The starting design was a nanobody modelled against an acylphosphatase from Cellvibrionaceae. Every gain, loss and neutral result described here is an estimate from computation, as is every structure. Residues are numbered sequentially along each chain, without an antibody numbering scheme.

Target sequence: MEIKKGWVSGRVQGVGFRYFTQQTAESLGLEGYAKNLSDGRVEVLLSGPSSRITEAQQALTLGPELARVSSVEWMDVDAESAMAGFRIL

Starting nanobody: QVQLQESGGGLVQAGGSLRLSCAASGNIYRILDMGWYRQAPGKEREFVAGIDRDGTANYADSVKGRFTISRDNAKNTVYLQMNSLKPEDTAVYYCAVLALTVTNTRRPKTYWGQGTQVTVSS

A model of the two together, with the target as the first chain:
Amino acid sequence: MEIKKGWVSGRVQGVGFRYFTQQTAESLGLEGYAKNLSDGRVEVLLSGPSSRITEAQQALTLGPELARVSSVEWMDVDAESAMAGFRIL
Amino acid sequence: QVQLQESGGGLVQAGGSLRLSCAASGNIYRILDMGWYRQAPGKEREFVAGIDRDGTANYADSVKGRFTISRDNAKNTVYLQMNSLKPEDTAVYYCAVLALTVTNTRRPKTYWGQGTQVTVSS
């Protein structure tokens, strides 16, 4: 079980990216959140098995049809506050 | 199925204003993100503005300060107020809507309008 936090840059707000991330995470059994930041990025937290997190990370580099992902930055994080499910923030 | 009906396009002189509307109807369970895109002849379709369910808006740099996106969730309608129009704003404007239908409330799909022509004369 690992926790990764990421920041997604590009045309990623108002284009369905957080909902794409939620669907991806739920299909992989991951928990976390996707949050719109005031600077135009989307912050993503993924919690679960490392192989499932890797699959989600790959999907997020593509994003949904209306998005244009320019870059994604990832970091490992230590245990954060527990959260159930995957939330849109 | 979801149908989108665009309106409000037309011919306007530079410096003028237009207001576009796009109403969604059909088998809608929930409308998620909504947005406006445009395509000028010989160019790729480009993002203009998007708005999420909470009303948080995002704009292309070329239209910031001149265009305002808004939505009316009760009417499943998105608007684009276009002020200080320039000839380079001339394009076909399309609305796009991410929606869940009553037959699939788990996997949203993107729906596109037919487009409305905006022509800005100098």
């Amino acid at each position: 079980m690992e926790i990764k936090k990421g920041w997604v840059s590009g045309r990623v707000q108002g284009v369905g990216f957080r909902y794409f991330t939620q669907q991806t995470a739920e299909s992989l059994g991951l928990e976390g959140y996707a949050k719109n930041l005031s600077d135009g990025r989307v912050e993503v937290l993924l919690s679960g098995p490392s192989s499932r997190i890797t699959e989600a990370q790959q999907a997020l580099t593509l994003g949904p049809e209306l998005a244009r992902v320019s870059s994604v930055e990832w970091m490992d994080v230590d245990a954060e506050s527990a959260m159930a499910g995957f939330r849109i923030l | 199925q979801v149908q989108l009906q665009e309106s409000g396009g037309g011919l306007v002189q530079a410096g003028g204003s237009l207001r576009l509307s796009c109403a969604a109807s059909g088998n809608i369970y929930r409308i998620l993100d909504m947005g406006w895109y445009r395509q000028a002849p010989g160019k790729e379709r480009e993002f203009v503005a998007g708005i999420d369910r909470d009303g948080t808006a995002n704009y292309a740099d070329s239209v910031k300060g001149r265009f305002t996106i808004s939505r009316d969730n009760a009417k499943n309608t998105v608007y684009l107020q276009m002020n200080s129009l320039k000839p380079e704003d001339t394009a076909v404007y399309y609305c796009a809507v991410l929606a869940l239908t009553v037959t699939n409330t788990r996997r949203p799909k993107t729906y596109w309008g037919q487009g409305t022509q905006v022509t800005v004369s100098s």

The nanobody lay across the target's R11–G16 loop and the helix that follows. In CDR1, L32 rested on target Y19, while D33 touched G14, G16 and Y19 and hydrogen-bonded to the backbone of V15 and G16. D52 in CDR2 formed a salt bridge with target R18 and a hydrogen bond with N36. From CDR3, L98 met target Y19, the backbone of R106 bonded to Q23, and T110 touched L66. The framework also took part, with F47 against target R11 and V15, and Y37 and W112 against L66.

The first design combined D52N and P108N, and the pair was predicted to be tolerated. In place of the aspartate's bonds to target R18 and N36, the neutral N52 made only glancing contact. N108, like the proline before it, stayed at the margin near target Q23, while binder A96 gained contact with L66. The salt bridge thus appeared dispensable in this setting. The starting sequence remained the working design.

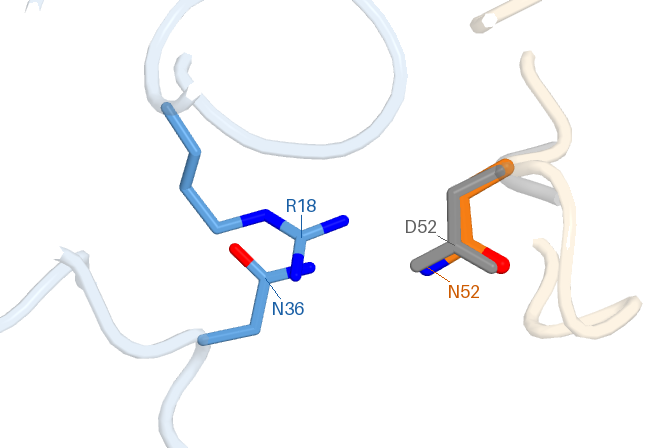
D52N is shown beside target R18 and N36, with the old side chain in gray, the new one in orange and target residues in blue. Here and below, any dashes link polar atoms that lie close in one sampled model; a bond that most other predictions lack is treated as absent in the text.

The design carrying Y29F and P108F ranked higher. Position 29 in CDR1 had no persistent target contact with either ring. In CDR3, where proline had only grazed target Q23, F108 lay against Y19, F20 and Q23 and bonded to Q23 through its backbone. Binder L98 shifted from target Y19 to G16. Covering the helix's aromatic surface plausibly helped, although the two mutations were not separated. Both entered the working design.

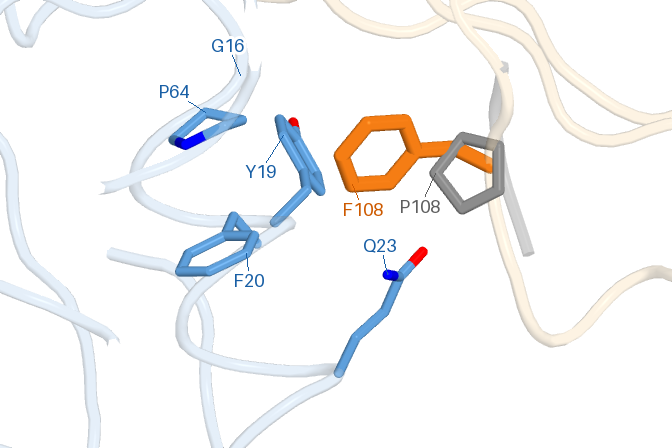
P108F is shown with target G16, Y19, F20, Q23 and P64.

D33S, made alone, increased predicted affinity. The serine kept the hydrogen bond to the target's G16 backbone but gave up the aspartate's other contacts. Around it, binder D52 and the backbone of I51 gained bonds to the backbone of target G14, and Y37 to that of L66, while the D52–N36 and N58–Q13 contacts disappeared. A smaller, uncharged residue at 33 probably let CDR2 settle against the loop without crowding two carboxylates together. S33 was carried forward.

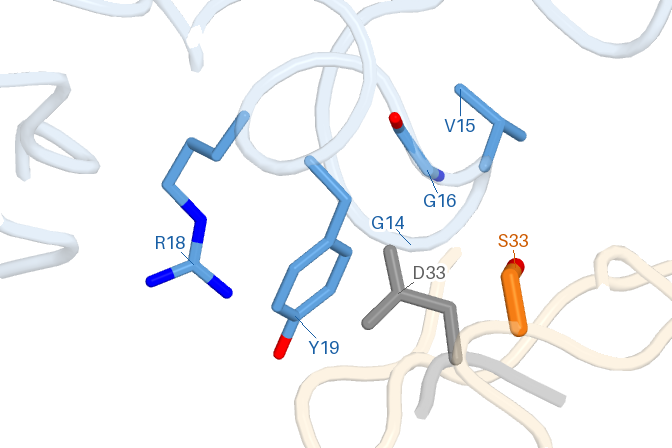
D33S is shown against target G14, V15, G16, R18 and Y19.

Pairing I51P with D52L produced a large predicted loss, and the variant could not be placed reliably on the target. In the working design, I51 bonded backbone to backbone with target G14, and D52 engaged the G14–G16 backbone as well as R18. Proline lacks an amide hydrogen and leucine has no polar side-chain atoms, so either could have disrupted this network. Neither was kept.

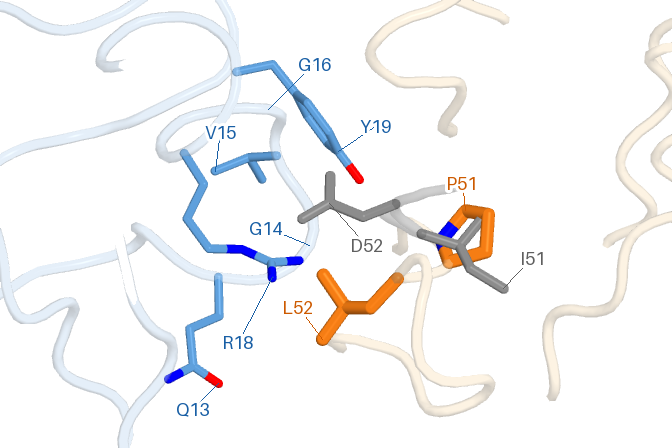
I51P and D52L are overlaid on the earlier pose, near target Q13–G16, R18 and Y19.

D54S together with F108E was predicted to be severely damaging. No dependable binding arrangement emerged. The mutations removed the salt bridge from binder D54 to target R18 and put a charge where a ring had covered Y19 and F20. Their separate costs were unknown, and the working design was unchanged.

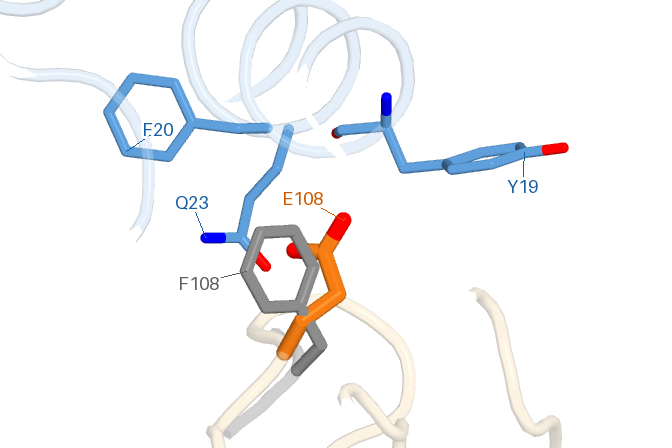
F108E is superimposed on the earlier pose beside target Y19, F20 and Q23.

The next design, G50V with D52S, ranked far lower. Its position on the target was also uncertain. Binder G50 had lain just within reach of target G14, where a branched side chain might not fit, and serine lacked the charge and reach with which D52 held the loop and R18. Both mutations were discarded.

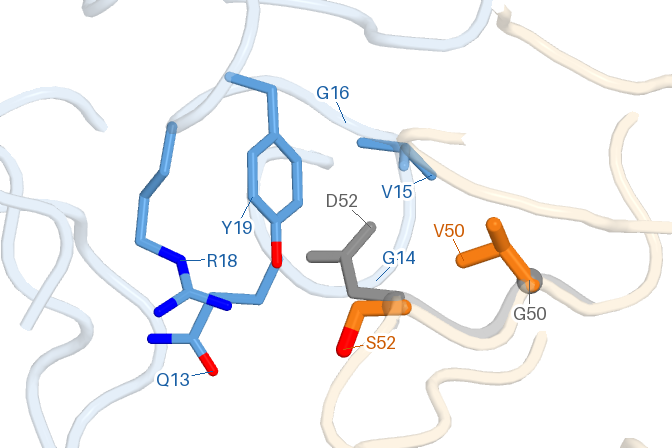
G50V and D52S are laid onto the earlier pose next to target Q13–G16, R18 and Y19.

Predicted affinity decreased when D54S was combined with L98M. S54 still reached target R18, but by a hydrogen bond instead of a salt bridge. M98 kept the leucine's contact with target G16 and added F20. Elsewhere, binder D52 lost its bonds to the V15 and G16 backbone, and F108 exchanged Y19 for P64. The weakened polar network may have outweighed the new packing, and the pair was set aside.

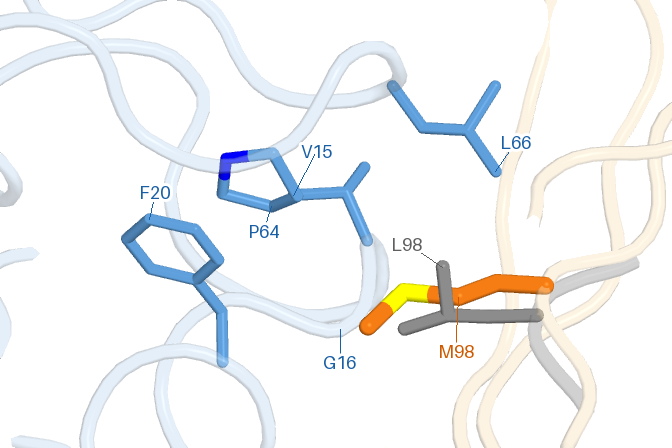
L98M is shown among target V15, G16, F20, P64 and L66.

G50Q and F108T were together predicted to destabilize the complex greatly. The variant had no well-defined placement. Glutamine added bulk beside target G14, while threonine removed the ring that had covered Y19 and F20. This design could not apportion the loss between them, and neither was retained.

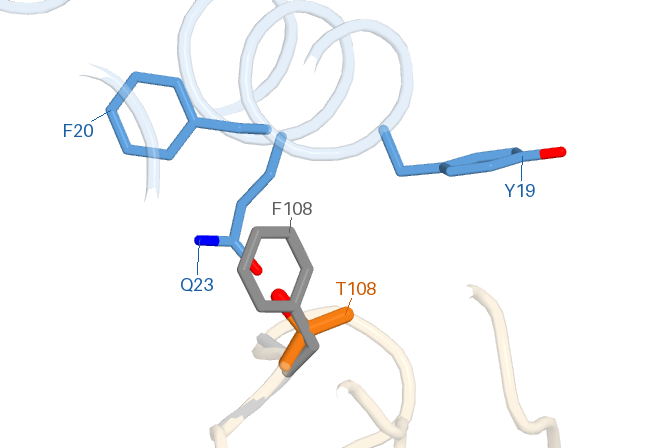
F108T is overlaid on the earlier pose with target Y19, F20 and Q23.

A large predicted loss followed the CDR2 mutations I51L and N58F. L51 only brushed target G14, without the backbone hydrogen bond made by I51. F58 lay against target Q13 and G14 but could not reproduce the asparagine's bond to the Q13 backbone. Farther away, binder R107 lost contact with Q23, and W112 lost its packing on E65. Nonpolar contact seemed a poor substitute for hydrogen bonds along this loop, and the working design stood.

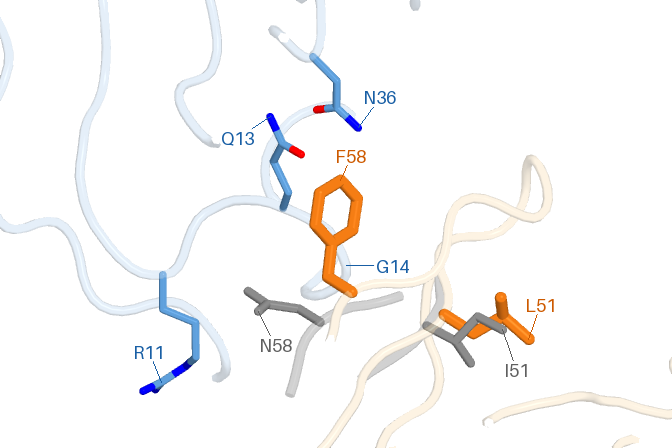
I51L and N58F are shown with target R11, Q13, G14 and N36.

The single mutation L32T ranked lower. Threonine still touched target Y19, but it is shorter and more polar than leucine and probably covered the ring less well. Binder R107 lost its contact with target Q23, and the F108–Q23 and W112–E65 hydrogen bonds disappeared, although some new contacts formed, including a bond from the T105 backbone to Q23. Leucine was retained.

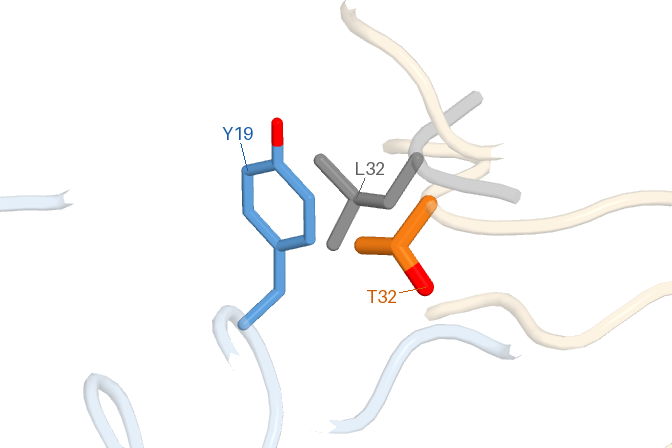
L32T is shown beside target Y19.

Combining A57T with L98M was predicted to be advantageous. T57 in CDR2 came lightly into contact with target G14, which the alanine had not steadily reached. M98 touched both G16 and L66, suggesting that its flexible chain bridged the two target loops, though the F108–Y19 and T110–E65 contacts were lost. Because L98M had also appeared in a lower-ranked design with D54S, its own contribution remained uncertain. Both mutations joined the working design.

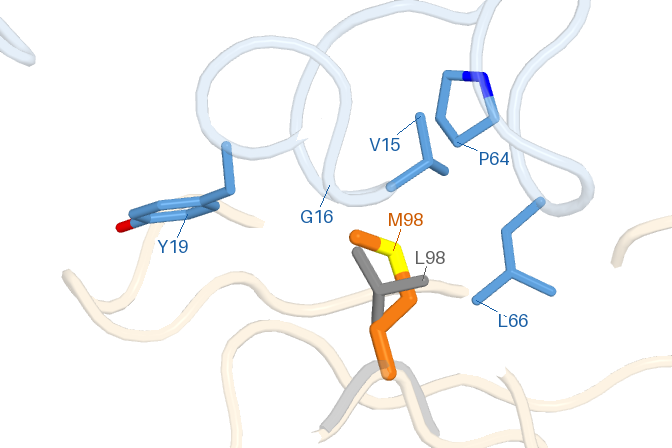
L98M is shown with target V15, G16, Y19, P64 and L66.

T56S with F108A left predicted affinity essentially unchanged. S56 in CDR2 preserved the hydrogen bond to target N36 and added one to R18. A108 lost the ring's packing on target F20 and Q23 but kept the backbone bond to Q23, and binder M98 now reached F20. These new contacts may have compensated, so a ring at 108 was evidently not essential here. The working design kept T56 and F108.

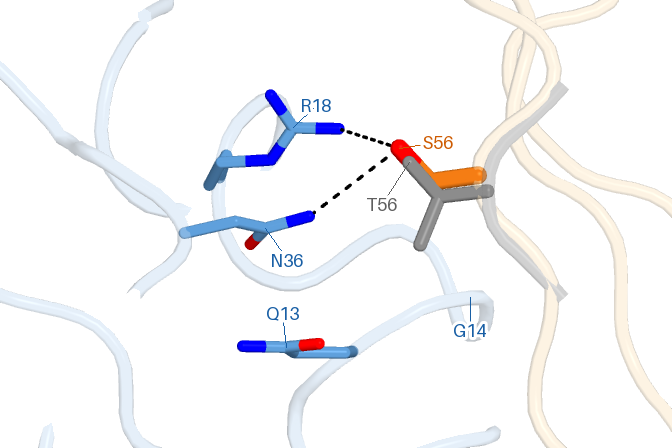
T56S is shown near target Q13, G14, R18 and N36.

The design with D52Q and F108T ranked much lower. The nanobody was modelled in a different position, with Q52 against target S51 and T54 and the backbone of T108 bonded to target W74. The original contacts of both positions were gone. A longer, neutral residue at 52 may have fitted the loop poorly, but the threonine could also have contributed. Neither was adopted.

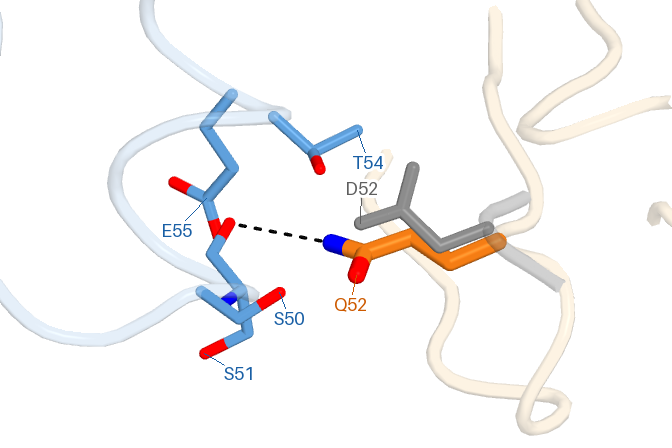
D52Q is shown with the old binder laid onto the new pose, beside target S50, S51, T54 and E55.

The reversion S33D sharply decreased predicted affinity. Aspartate made more direct contact than serine, touching target G14–G16 and bonding to the V15 and G16 backbone. However, binder D52 lost its hold on G14 and its bond to V15, regaining the one to N36. Even a new salt bridge from binder R45 to target E65 did not offset the change. This supported the inference that an acid at 33 competes with D52 for the loop, and serine stayed.

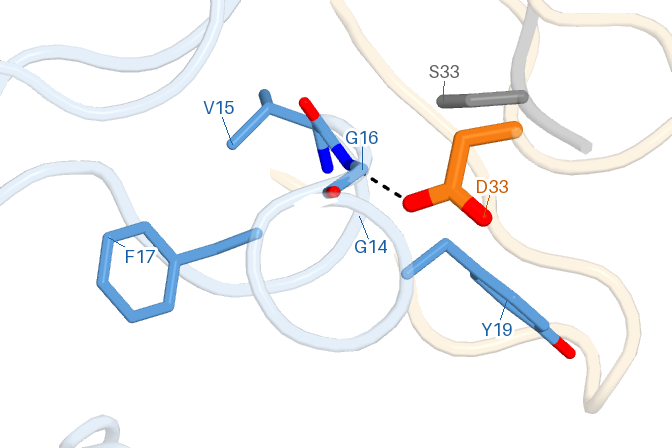
S33D is shown against target G14–F17 and Y19.

On its own, G50Q was predicted to be highly damaging. The glutamine pressed against target G14 and V15, where glycine had scarcely touched. Binder F47 lost contact with V15, S33 switched its backbone partner from G16 to G14, and R107 left Q23. The side chain apparently occupied space that the target loop needed, which could also explain the earlier losses involving G50V and G50Q. Glycine was kept.

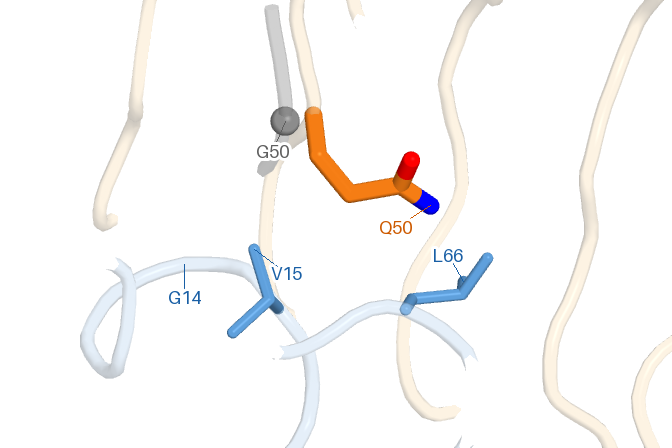
G50Q is shown with target G14, V15 and L66.

S33E combined with I51M was predicted to destabilize the complex markedly. E33 lay against target V15 and G16 but lacked the serine's hydrogen bond to G16. M51 preserved the backbone bond to target G14, and binder T56 gained contact with Q13 and G14. The glutamate was the likelier cause, given the results with aspartate, although I51M was not tested alone. The pair was rejected.

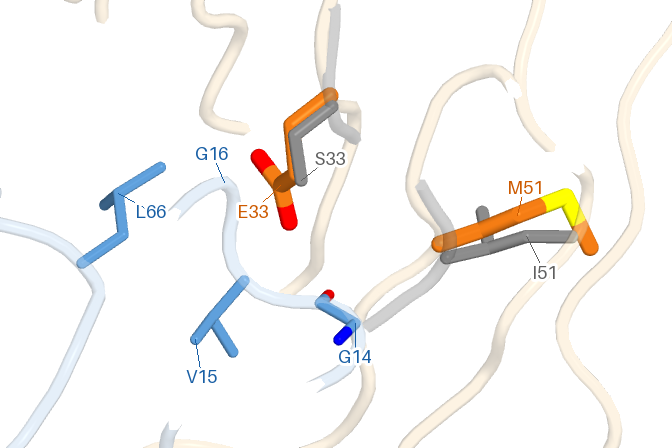
S33E and I51M are shown near target G14, V15, G16 and L66.

The best design overall carried Y29F, D33S, A57T, L98M and P108F. It ranked far higher than the start, and its interface was predicted with confidence.

Final nanobody: QVQLQESGGGLVQAGGSLRLSCAASGNIFRILSMGWYRQAPGKEREFVAGIDRDGTTNYADSVKGRFTISRDNAKNTVYLQMNSLKPEDTAVYYCAVMALTVTNTRRFKTYWGQGTQVTVSS

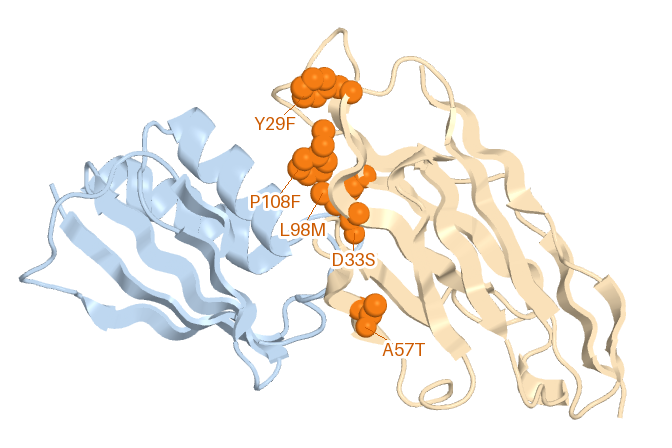
The whole final complex is shown with the target in pale blue, the binder in pale orange and side chains that differ from the start as orange spheres.

For this target, the predictions favor a close, polar fit to the backbone of the Q13–G16 loop. Glycine at binder position 50 leaves room, a small neutral serine at 33 bonds to G16, and the I51 backbone and N58 bond to G14 and Q13. D52 engages both the loop and target R18, with D54 adding a salt bridge to R18 and threonine or serine at 56 reaching N36. Largely nonpolar contacts surround this center: binder L32 on Y19, F47 on R11 and V15, and Y37, A96, M98, T110 and W112 on L66. Position 108 bonds to target Q23 through its backbone, and phenylalanine there covers F20, though alanine was tolerated alongside T56S.

The predictions argue most directly against an acid at 33, bulk at 50 and threonine in place of L32. Changes at 51, 52, 54 and 58, and glutamate or threonine at 108, also warrant caution, although they were tested only in pairs and D52N was tolerated in the starting design. Extra contacts were generally a poor trade when they displaced the hydrogen bonds to the target loop.